Designing an antibody Fv against a Runella helix-turn-helix protein

The surface this binder covers is mostly helical, mixing aromatic and aliphatic side chains with charged and polar ones. It belongs to a transposase helix-turn-helix domain-containing protein from Runella.

Target sequence: MNLEMIQRYHDLEADDPKLRRLTGLKRSEFELLHGYFRDAWNAYFAEYTLDGVARLRQASVRKNSIFGDTHDALLFGLIYLNGNLRQDQLATFFGIDQPKASKYLSLIQRILLQVVEATPRAVPKRKLDKFLDMLSK

Starting Fv: VH: EVQLVQSGAEVKKPGSSVKVSCKASGGRSNGYYVSWVRQAPGQGLEWMGGINFRDGYTNYAQKFQGRVTITADESTSTAYMELSSLRSEDTAVYYCARKGFFIDTPEIWGQGTLVTVSS VL: NFMLTQPHSVSESPGKTVTISCTRSSGSIGKTGVYWYQQRPGSAPTTVIYRNSNRPSGVPDRFSGSIDSSSNSASLTISGLKTEDEADYYCQSKDRSEGIYVFGGGTKLTVL

Computed backbone of the complex, before any changes:
Amino acid sequence: MNLEMIQRYHDLEADDPKLRRLTGLKRSEFELLHGYFRDAWNAYFAEYTLDGVARLRQASVRKNSIFGDTHDALLFGLIYLNGNLRQDQLATFFGIDQPKASKYLSLIQRILLQVVEATPRAVPKRKLDKFLDMLSK
Amino acid sequence: EVQLVQSGAEVKKPGSSVKVSCKASGGRSNGYYVSWVRQAPGQGLEWMGGINFRDGYTNYAQKFQGRVTITADESTSTAYMELSSLRSEDTAVYYCARKGFFIDTPEIWGQGTLVTVSS
Amino acid sequence: NFMLTQPHSVSESPGKTVTISCTRSSGSIGKTGVYWYQQRPGSAPTTVIYRNSNRPSGVPDRFSGSIDSSSNSASLTISGLKTEDEADYYCQSKDRSEGIYVFGGGTKLTVL
């Protein structure tokens, strides 16, 4: 894999049109959703592992080697939900092996469902039904 | 196993306010959603509102908008519901119901709190 | 912005099967998840079905939930009916756009 295939949020910081094409969200909308997503993501990993195993004691916020920046985790999930990419194509773009990409995507979608169902205003109204329909599958 | 324990019964005068508490114990307390539901004598269940413990976001039924305030204290795993400008029609049992970390899990219900509004 | 309509009462004999309907007035039933609650007299409600058809731990498999898109309704079905199933049953669903929940009017199940 070459560096051109890696999609990370940092690569999009100066390219709002590309962010919108990939995610379907304006930067302000992405950042609003990200705040709610980050809080739920951090709360999850304080209590559980990626595999859903409860930790023996509540951990502080941890950085993953792959999604240490929660913007990248959200970007990964939104590209999948907004685009027509298969999981393996998306995993390749982010430089993640397929089994781990599948586990992260499953968790990201469930966290997004939690966020959007509990706080519908976290996403723009034009996206709400599509997100909930796709996340509820 | 998580259990929800609510504050005790209250007798209130019209025009006053009541604040009911709902404390979770016996489990992990992170990232849950709590609803408040009331039931007038001989009547059905009526959803009042809810709160996400993680971000403090609240939703209220239109009927109670402006009279109900739902809050949460994550450090004590306790949710609160305050209903102001009480009327005799607000006489009911008030329940809390809590989802687990994910909103797609079943609720666990508190025992209920009887609030009687009479002069 | 929608209503959930349930029959006021249903009755059936022990060992038989009963179905309680829950019809949504607008918007598609089941998209935001339908929940079913059992309330015995003098007791707090308990959840018997969540997200259309899932049973919480401890709920017998004779309780089942289903969705019928053509009639825009959900159903709670109780097979092998027992006298302890005599209770009030409520459905609930969510208004997706406002994030509010709506209960059905409730159904009294009598086991004769």

All structures and outcomes here are computed by a model, and none has been tested experimentally. Numbering runs sequentially along each chain, and binder residues carry VH or VL, while unmarked residues are the target's. Each mutant is compared with the template, the best design so far.

VH Phe101, in CDR-H3, rests against target Ala43 and Tyr44, while VH Pro106 makes no lasting target contact. What happens with leucine in place of VH Phe101 and alanine in place of VH Pro106?

Result: The mutant ranks far lower, and the template stays. No reliable binding arrangement emerges, so contacts cannot explain the drop. Lost ring packing or a looser loop could be responsible, but neither swap is tested alone.

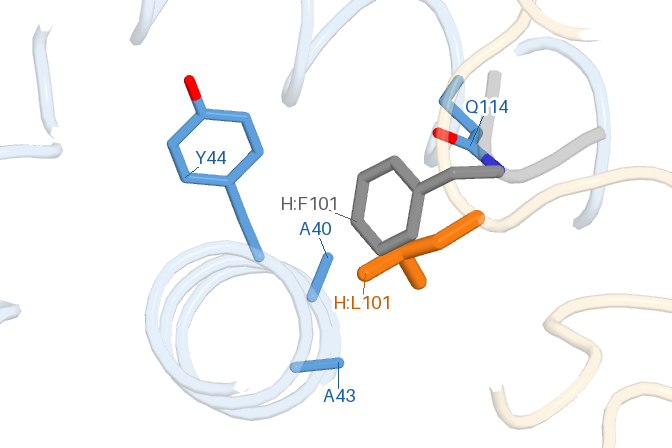
Leucine in place of VH Phe101 near Ala43 and Tyr44, with the old side chain gray, the new one orange and target residues blue. The close-ups each come from a single predicted structure, whose polar contacts are dashed; a bond that most other predictions lack is treated as absent in the text.

VH Tyr57, in CDR-H2, lies along Ala118, Thr119, Pro120 and Arg121, hydrogen bonding to the last. How does histidine in place of VH Tyr57 fare alongside tyrosine in place of VH Phe101, the neighbor of Ala43 and Tyr44?

Result: The pair is predicted to impair binding severely and is dropped. The model cannot place this Fv with confidence. One ring shrinks and the other gains a hydroxyl, and either change might disturb the fit.

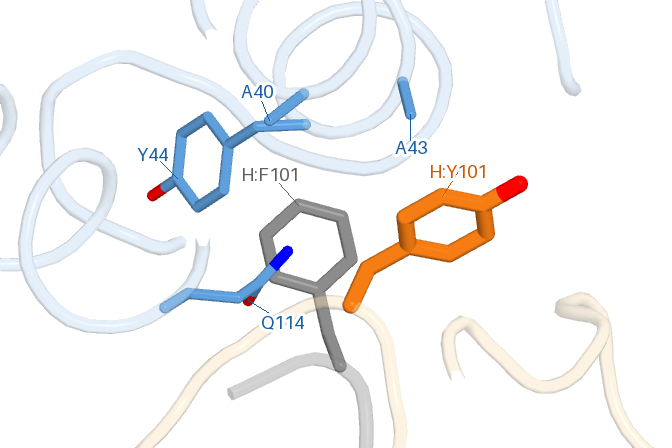
Tyrosine in place of VH Phe101, near Ala43 and Tyr44.

VL Gly99, in CDR-L3, only grazes Pro120. What does valine in place of VL Gly99 do?

Result: The swap is predicted to boost binding and enters the template. Valine sits against Ala118 and Pro120, probably covering nonpolar surface that glycine leaves open. Elsewhere, VH Asn52 gains a hydrogen bond to Thr119, VH Asp55 a salt bridge to Arg121 and VL Lys31 a backbone hydrogen bond to Ser136, although some VH packing is lost.

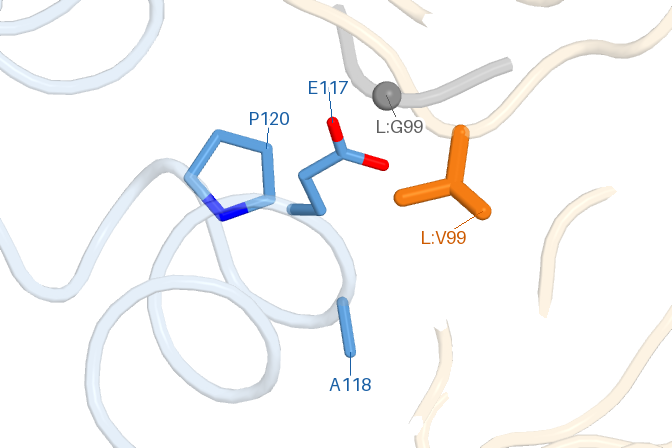
Valine in place of VL Gly99, beside Ala118 and Pro120.

VL Val99 now touches Ala118 and Pro120, whereas VL Tyr101 has no regular partner on the target. What follows from alanine in place of VL Val99 with tryptophan in place of VL Tyr101?

Result: This mutant is expected to be a weaker binder and is set aside. Alanine keeps Pro120 but loses Ala118, and tryptophan finds no stable target contact. Reduced nonpolar coverage may be the cost, though the bulkier tryptophan could also contribute.

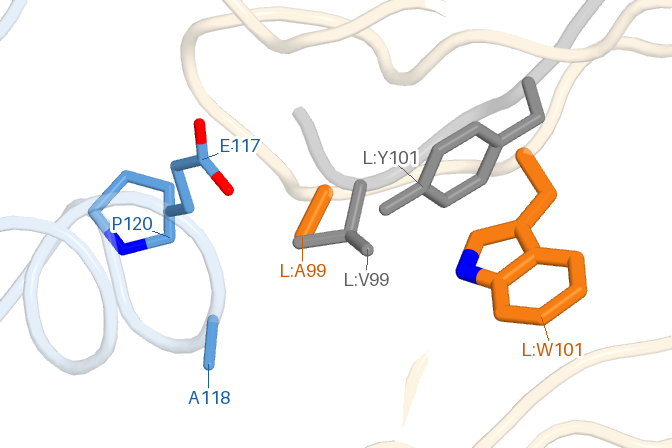
Alanine in place of VL Val99 and tryptophan in place of VL Tyr101, with Ala118 and Pro120.

VH Ile103, in CDR-H3, leans on Gln114 and Glu117. How does leucine in place of VH Ile103 compare?

Result: It ranks about level, so isoleucine stays. Leucine keeps both partners and adds Ala118. VH Arg54 gains a hydrogen bond to Gln114, while VL Arg96 loses its salt bridge to Asp133. A hydrophobic side chain of equal size seems acceptable, with gains and losses perhaps cancelling.

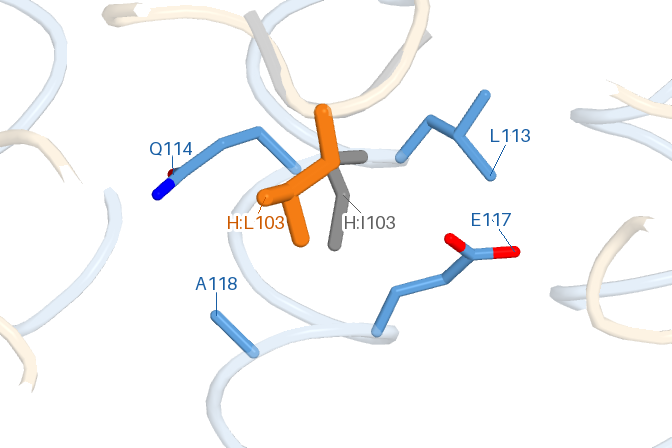
Leucine in place of VH Ile103, near Gln114, Glu117 and Ala118.

What is the effect of proline in place of VL Val99, which contacts Ala118 and Pro120?

Result: Predicted binding is essentially unchanged, and the template keeps valine. Proline touches only Pro120, suggesting that the Ala118 contact is dispensable when a compact nonpolar residue of about valine's size fills this spot.

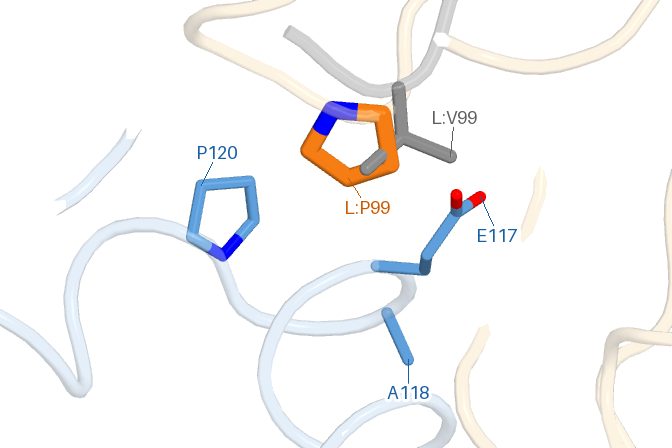
Proline in place of VL Val99, beside Ala118 and Pro120.

VL Ser97, also in CDR-L3, brushes Pro120 and Leu128. What comes of isoleucine in place of VL Ser97?

Result: The predicted effect is neutral, and serine remains. Isoleucine settles against Leu128, while the bond from VL Lys31 to Ser136 disappears. An added hydrophobic contact need not bring a net gain.

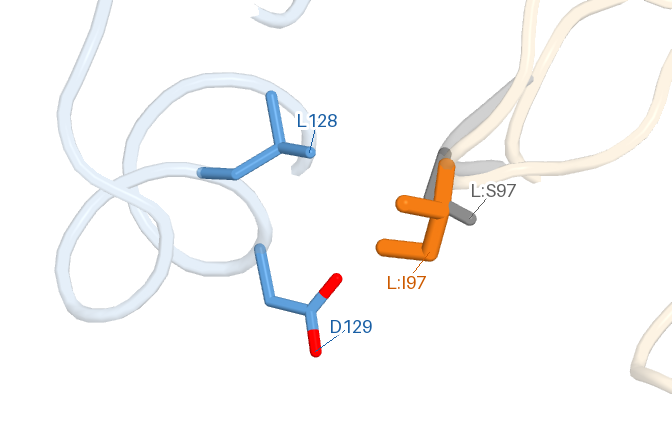
Isoleucine in place of VL Ser97, near Leu128 and Asp129.

VH Arg28, in CDR-H1, forms a salt bridge with Glu47, hydrogen bonds to the backbone of target Arg55 and touches Gln58. VL Val99 covers Ala118 and Pro120. What happens with asparagine in place of VH Arg28 and arginine in place of VL Val99?

Result: Together they are predicted to diminish binding sharply, and neither is kept. The modelled complex is too uncertain to show contacts. Removing a charge opposite Glu47 and putting a long, charged side chain on a nonpolar patch are both plausible causes.

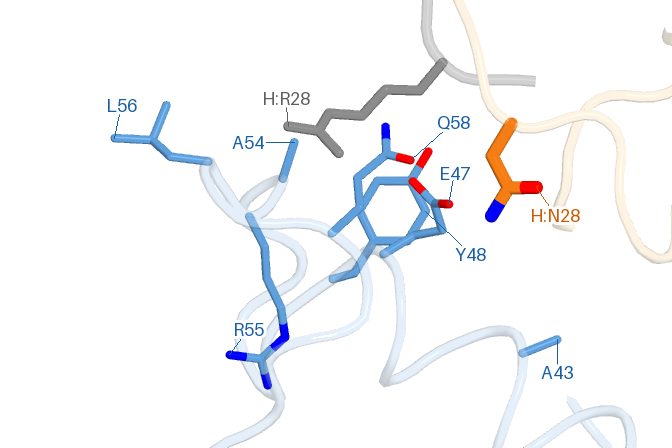
Asparagine in place of VH Arg28, overlaid on the template's pose near target Glu47, Arg55 and Gln58.

VH Tyr32, in CDR-H1, lies against Gln114. How does glutamine in place of VH Tyr32 fare?

Result: The ranking hardly moves, and tyrosine is retained. Glutamine also meets Gln114, and VH Phe101 picks up Tyr48. In this template, the contact apparently does not require an aromatic ring.

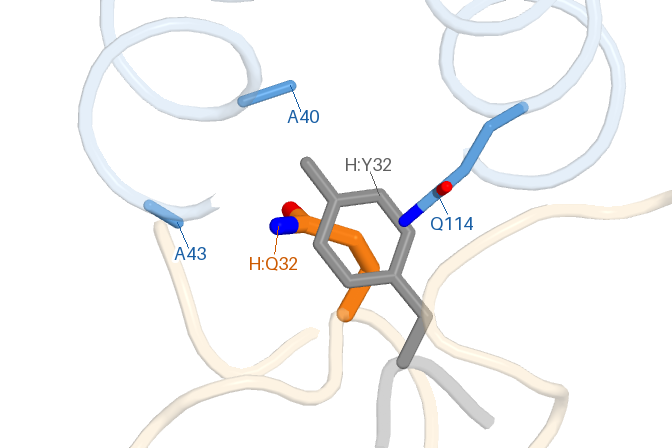
Glutamine in place of VH Tyr32, with Ala40, Ala43 and Gln114.

VL Thr32, in CDR-L1, scarcely reaches Glu117. VL Arg51, in CDR-L2, forms a salt bridge with that glutamate, touches Leu113 and hydrogen bonds to Ser136. What does tyrosine in place of both VL Thr32 and VL Arg51 do?

Result: The mutant is expected to bind about as well as the template, which stands. VL Tyr32 makes no persistent contact, while VL Tyr51 hydrogen bonds to Glu117 and rests on Ser136. VL Lys94 gains a salt bridge to Glu117, possibly compensating for the missing arginine.

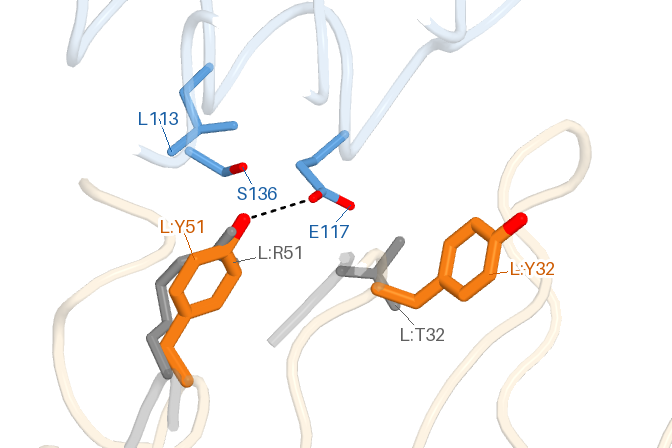
Tyrosines in place of VL Arg51 and VL Thr32, near Leu113, Glu117 and Ser136.

VH Phe102, in CDR-H3, sits among Tyr44, Arg110 and Ile111. What follows from glycine in place of VH Phe102?

Result: The predicted effect is strongly negative, so phenylalanine stays. No dependable pose is found, but this time the loss traces to a single swap. The ring probably anchors the loop between helices, and glycine both removes that bulk and adds flexibility.

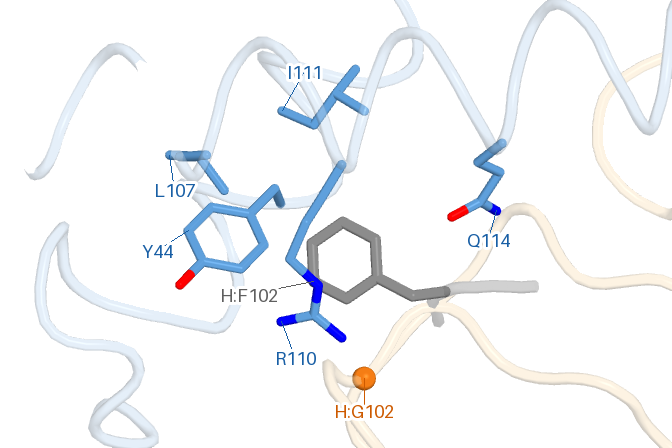
Glycine in place of VH Phe102, overlaid on the template's pose near Tyr44, Arg110 and Ile111.

VL Gly33, in CDR-L1, has no consistent contact with the target. How does proline in place of VL Gly33 compare?

Result: Proline is predicted to improve binding and is carried forward. Its ring meets Glu117, and VH Ile103 gains contact with Leu113, though VL Lys31 loses its bond to Ser136. Besides adding packing, proline restricts the backbone and may hold the loop in a suitable shape.

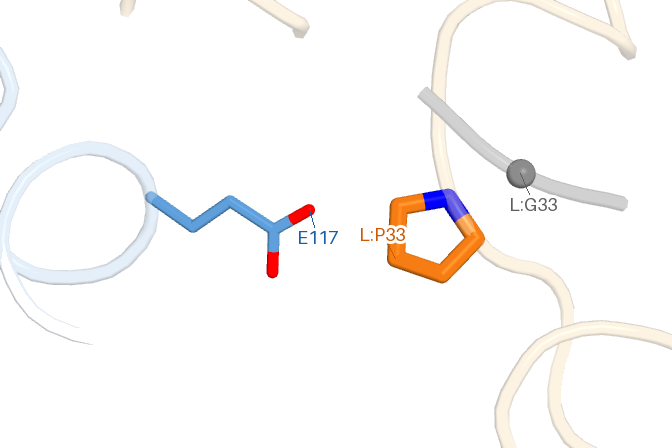
Proline in place of VL Gly33, beside Glu117.

VH Arg54, in CDR-H2, touches Tyr36 and forms a salt bridge with Asp39. VH Phe101 now contacts Ala43 and Gln114, with a backbone hydrogen bond to the latter. What comes of tyrosine in place of VH Arg54 and histidine in place of VH Phe101?

Result: This mutant ranks higher and becomes the template. Tyrosine gives up the salt bridge but nestles against Tyr36, Ala40 and Val115 and hydrogen bonds to Gln114. Histidine keeps Ala43 and the backbone bond. VH Tyr32 gains packing against Gln114 and Ala118, and VH Asn52 bonds to the Ala118 backbone. The tyrosine ring plausibly suits its largely nonpolar surroundings, but the credit cannot be assigned to either swap alone.

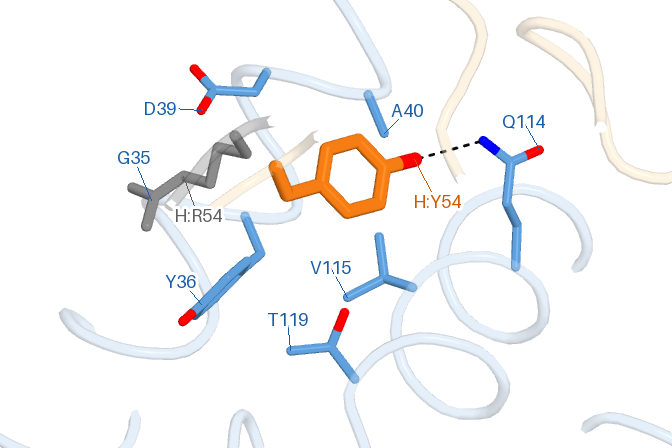
Tyrosine in place of VH Arg54, among Tyr36, Asp39, Ala40, Gln114 and Val115.

In this template, VL Val99 rests on Pro120 alone. What is the effect of isoleucine in place of VL Val99?

Result: A weaker binder is expected, and valine remains. Isoleucine reaches Ala118 as well as Pro120, but VH Ile103 loses contact with Arg110. The local contacts do not explain the decline, though the extra bulk might shift how the Fv sits.

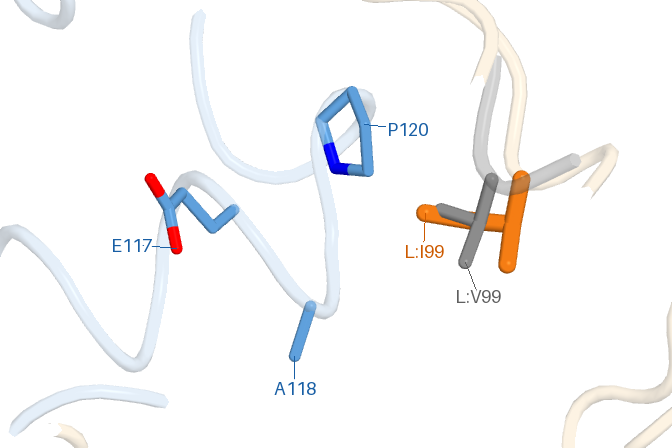
Isoleucine in place of VL Val99, beside Ala118 and Pro120.

VH Ile103 now lies against Arg110, Leu113 and Gln114, and its backbone hydrogen bonds to Gln114. What does methionine in place of VH Ile103 do?

Result: It is predicted to diminish binding and is not adopted. Methionine retains Arg110 and Leu113 but loses both the packing and the bond with Gln114. Since leucine is tolerated in an earlier template, a branched side chain may seat the loop better than a flexible, unbranched one.

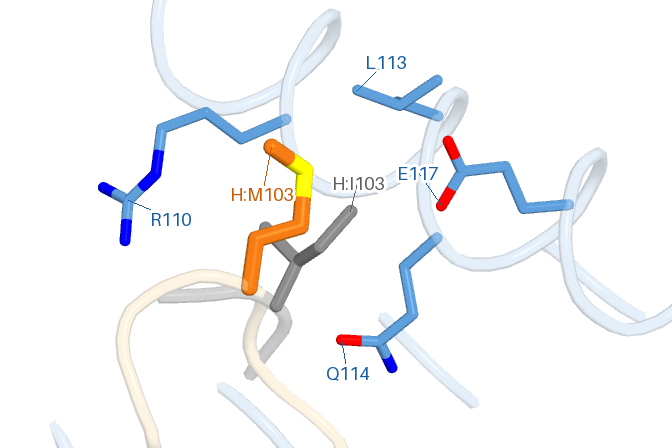
Methionine in place of VH Ile103, near Arg110, Leu113 and Gln114.

VH Tyr54 contacts Tyr36, Ala40 and Val115, VH Ile103 contacts Arg110, Leu113 and Gln114, and both hydrogen bond to Gln114. What happens with valine in place of VH Tyr54 and threonine in place of VH Ile103?

Result: The pair ranks much lower, leaving the template unchanged. Valine merely skims Asp39, threonine touches only Gln114, and the hydrogen bonds from both positions vanish. The smaller side chains probably leave the helical surface poorly covered, although their separate shares are unknown.

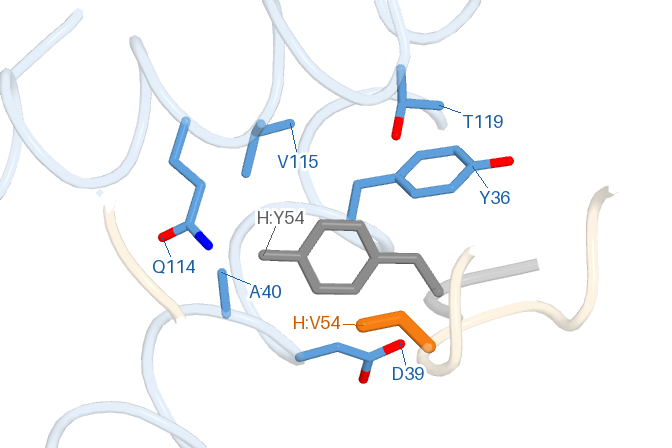
Valine in place of VH Tyr54, with Tyr36, Asp39, Ala40 and Val115.

The best design overall has tyrosine in place of VH Arg54, histidine in place of VH Phe101, proline in place of VL Gly33 and valine in place of VL Gly99. It ranks far higher than the start, and its interface is predicted with confidence.

Its sequence: VH: EVQLVQSGAEVKKPGSSVKVSCKASGGRSNGYYVSWVRQAPGQGLEWMGGINFYDGYTNYAQKFQGRVTITADESTSTAYMELSSLRSEDTAVYYCARKGHFIDTPEIWGQGTLVTVSS VL: NFMLTQPHSVSESPGKTVTISCTRSSGSIGKTPVYWYQQRPGSAPTTVIYRNSNRPSGVPDRFSGSIDSSSNSASLTISGLKTEDEADYYCQSKDRSEVIYVFGGGTKLTVL

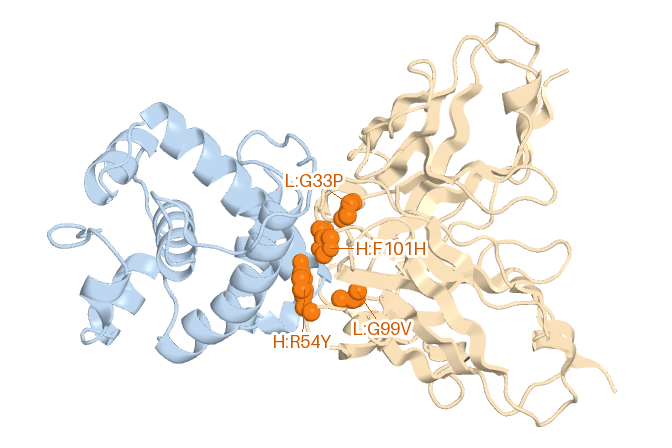
The whole final complex, with the target pale blue, the binder pale orange and side chains that differ from the start as orange spheres.

Against this target, the predictions favor a hydrophobic center in CDR-H3: phenylalanine at VH 102 against Tyr44, Leu107 and Arg110, and isoleucine, or perhaps leucine, at VH 103 beside Leu113 and Gln114. They favor tyrosine at VH 54 paired with histidine at VH 101, an arrangement in which Gln114 hydrogen bonds to both the tyrosine and the CDR-H3 backbone. On VL they prefer compact nonpolar residues, with proline at 33 against Glu117 and valine or proline at 99 against Pro120.

Modelled salt bridges surround this center, joining VH Asp55 to Arg121, VH Asp104 to Arg110, VL Arg51 to Glu117, and VL Lys31 and VL Arg96 to the acidic patch around Asp133, though none is tested by a single swap. The predictions argue against glycine at VH 102, methionine at VH 103, and glycine or isoleucine at VL 99. They also disfavor shrinking VH 54 and VH 103 together, or removing the charge at VH 28 while adding one at VL 99. Overall, they reward side chains of fitting size and shape more consistently than added contact alone.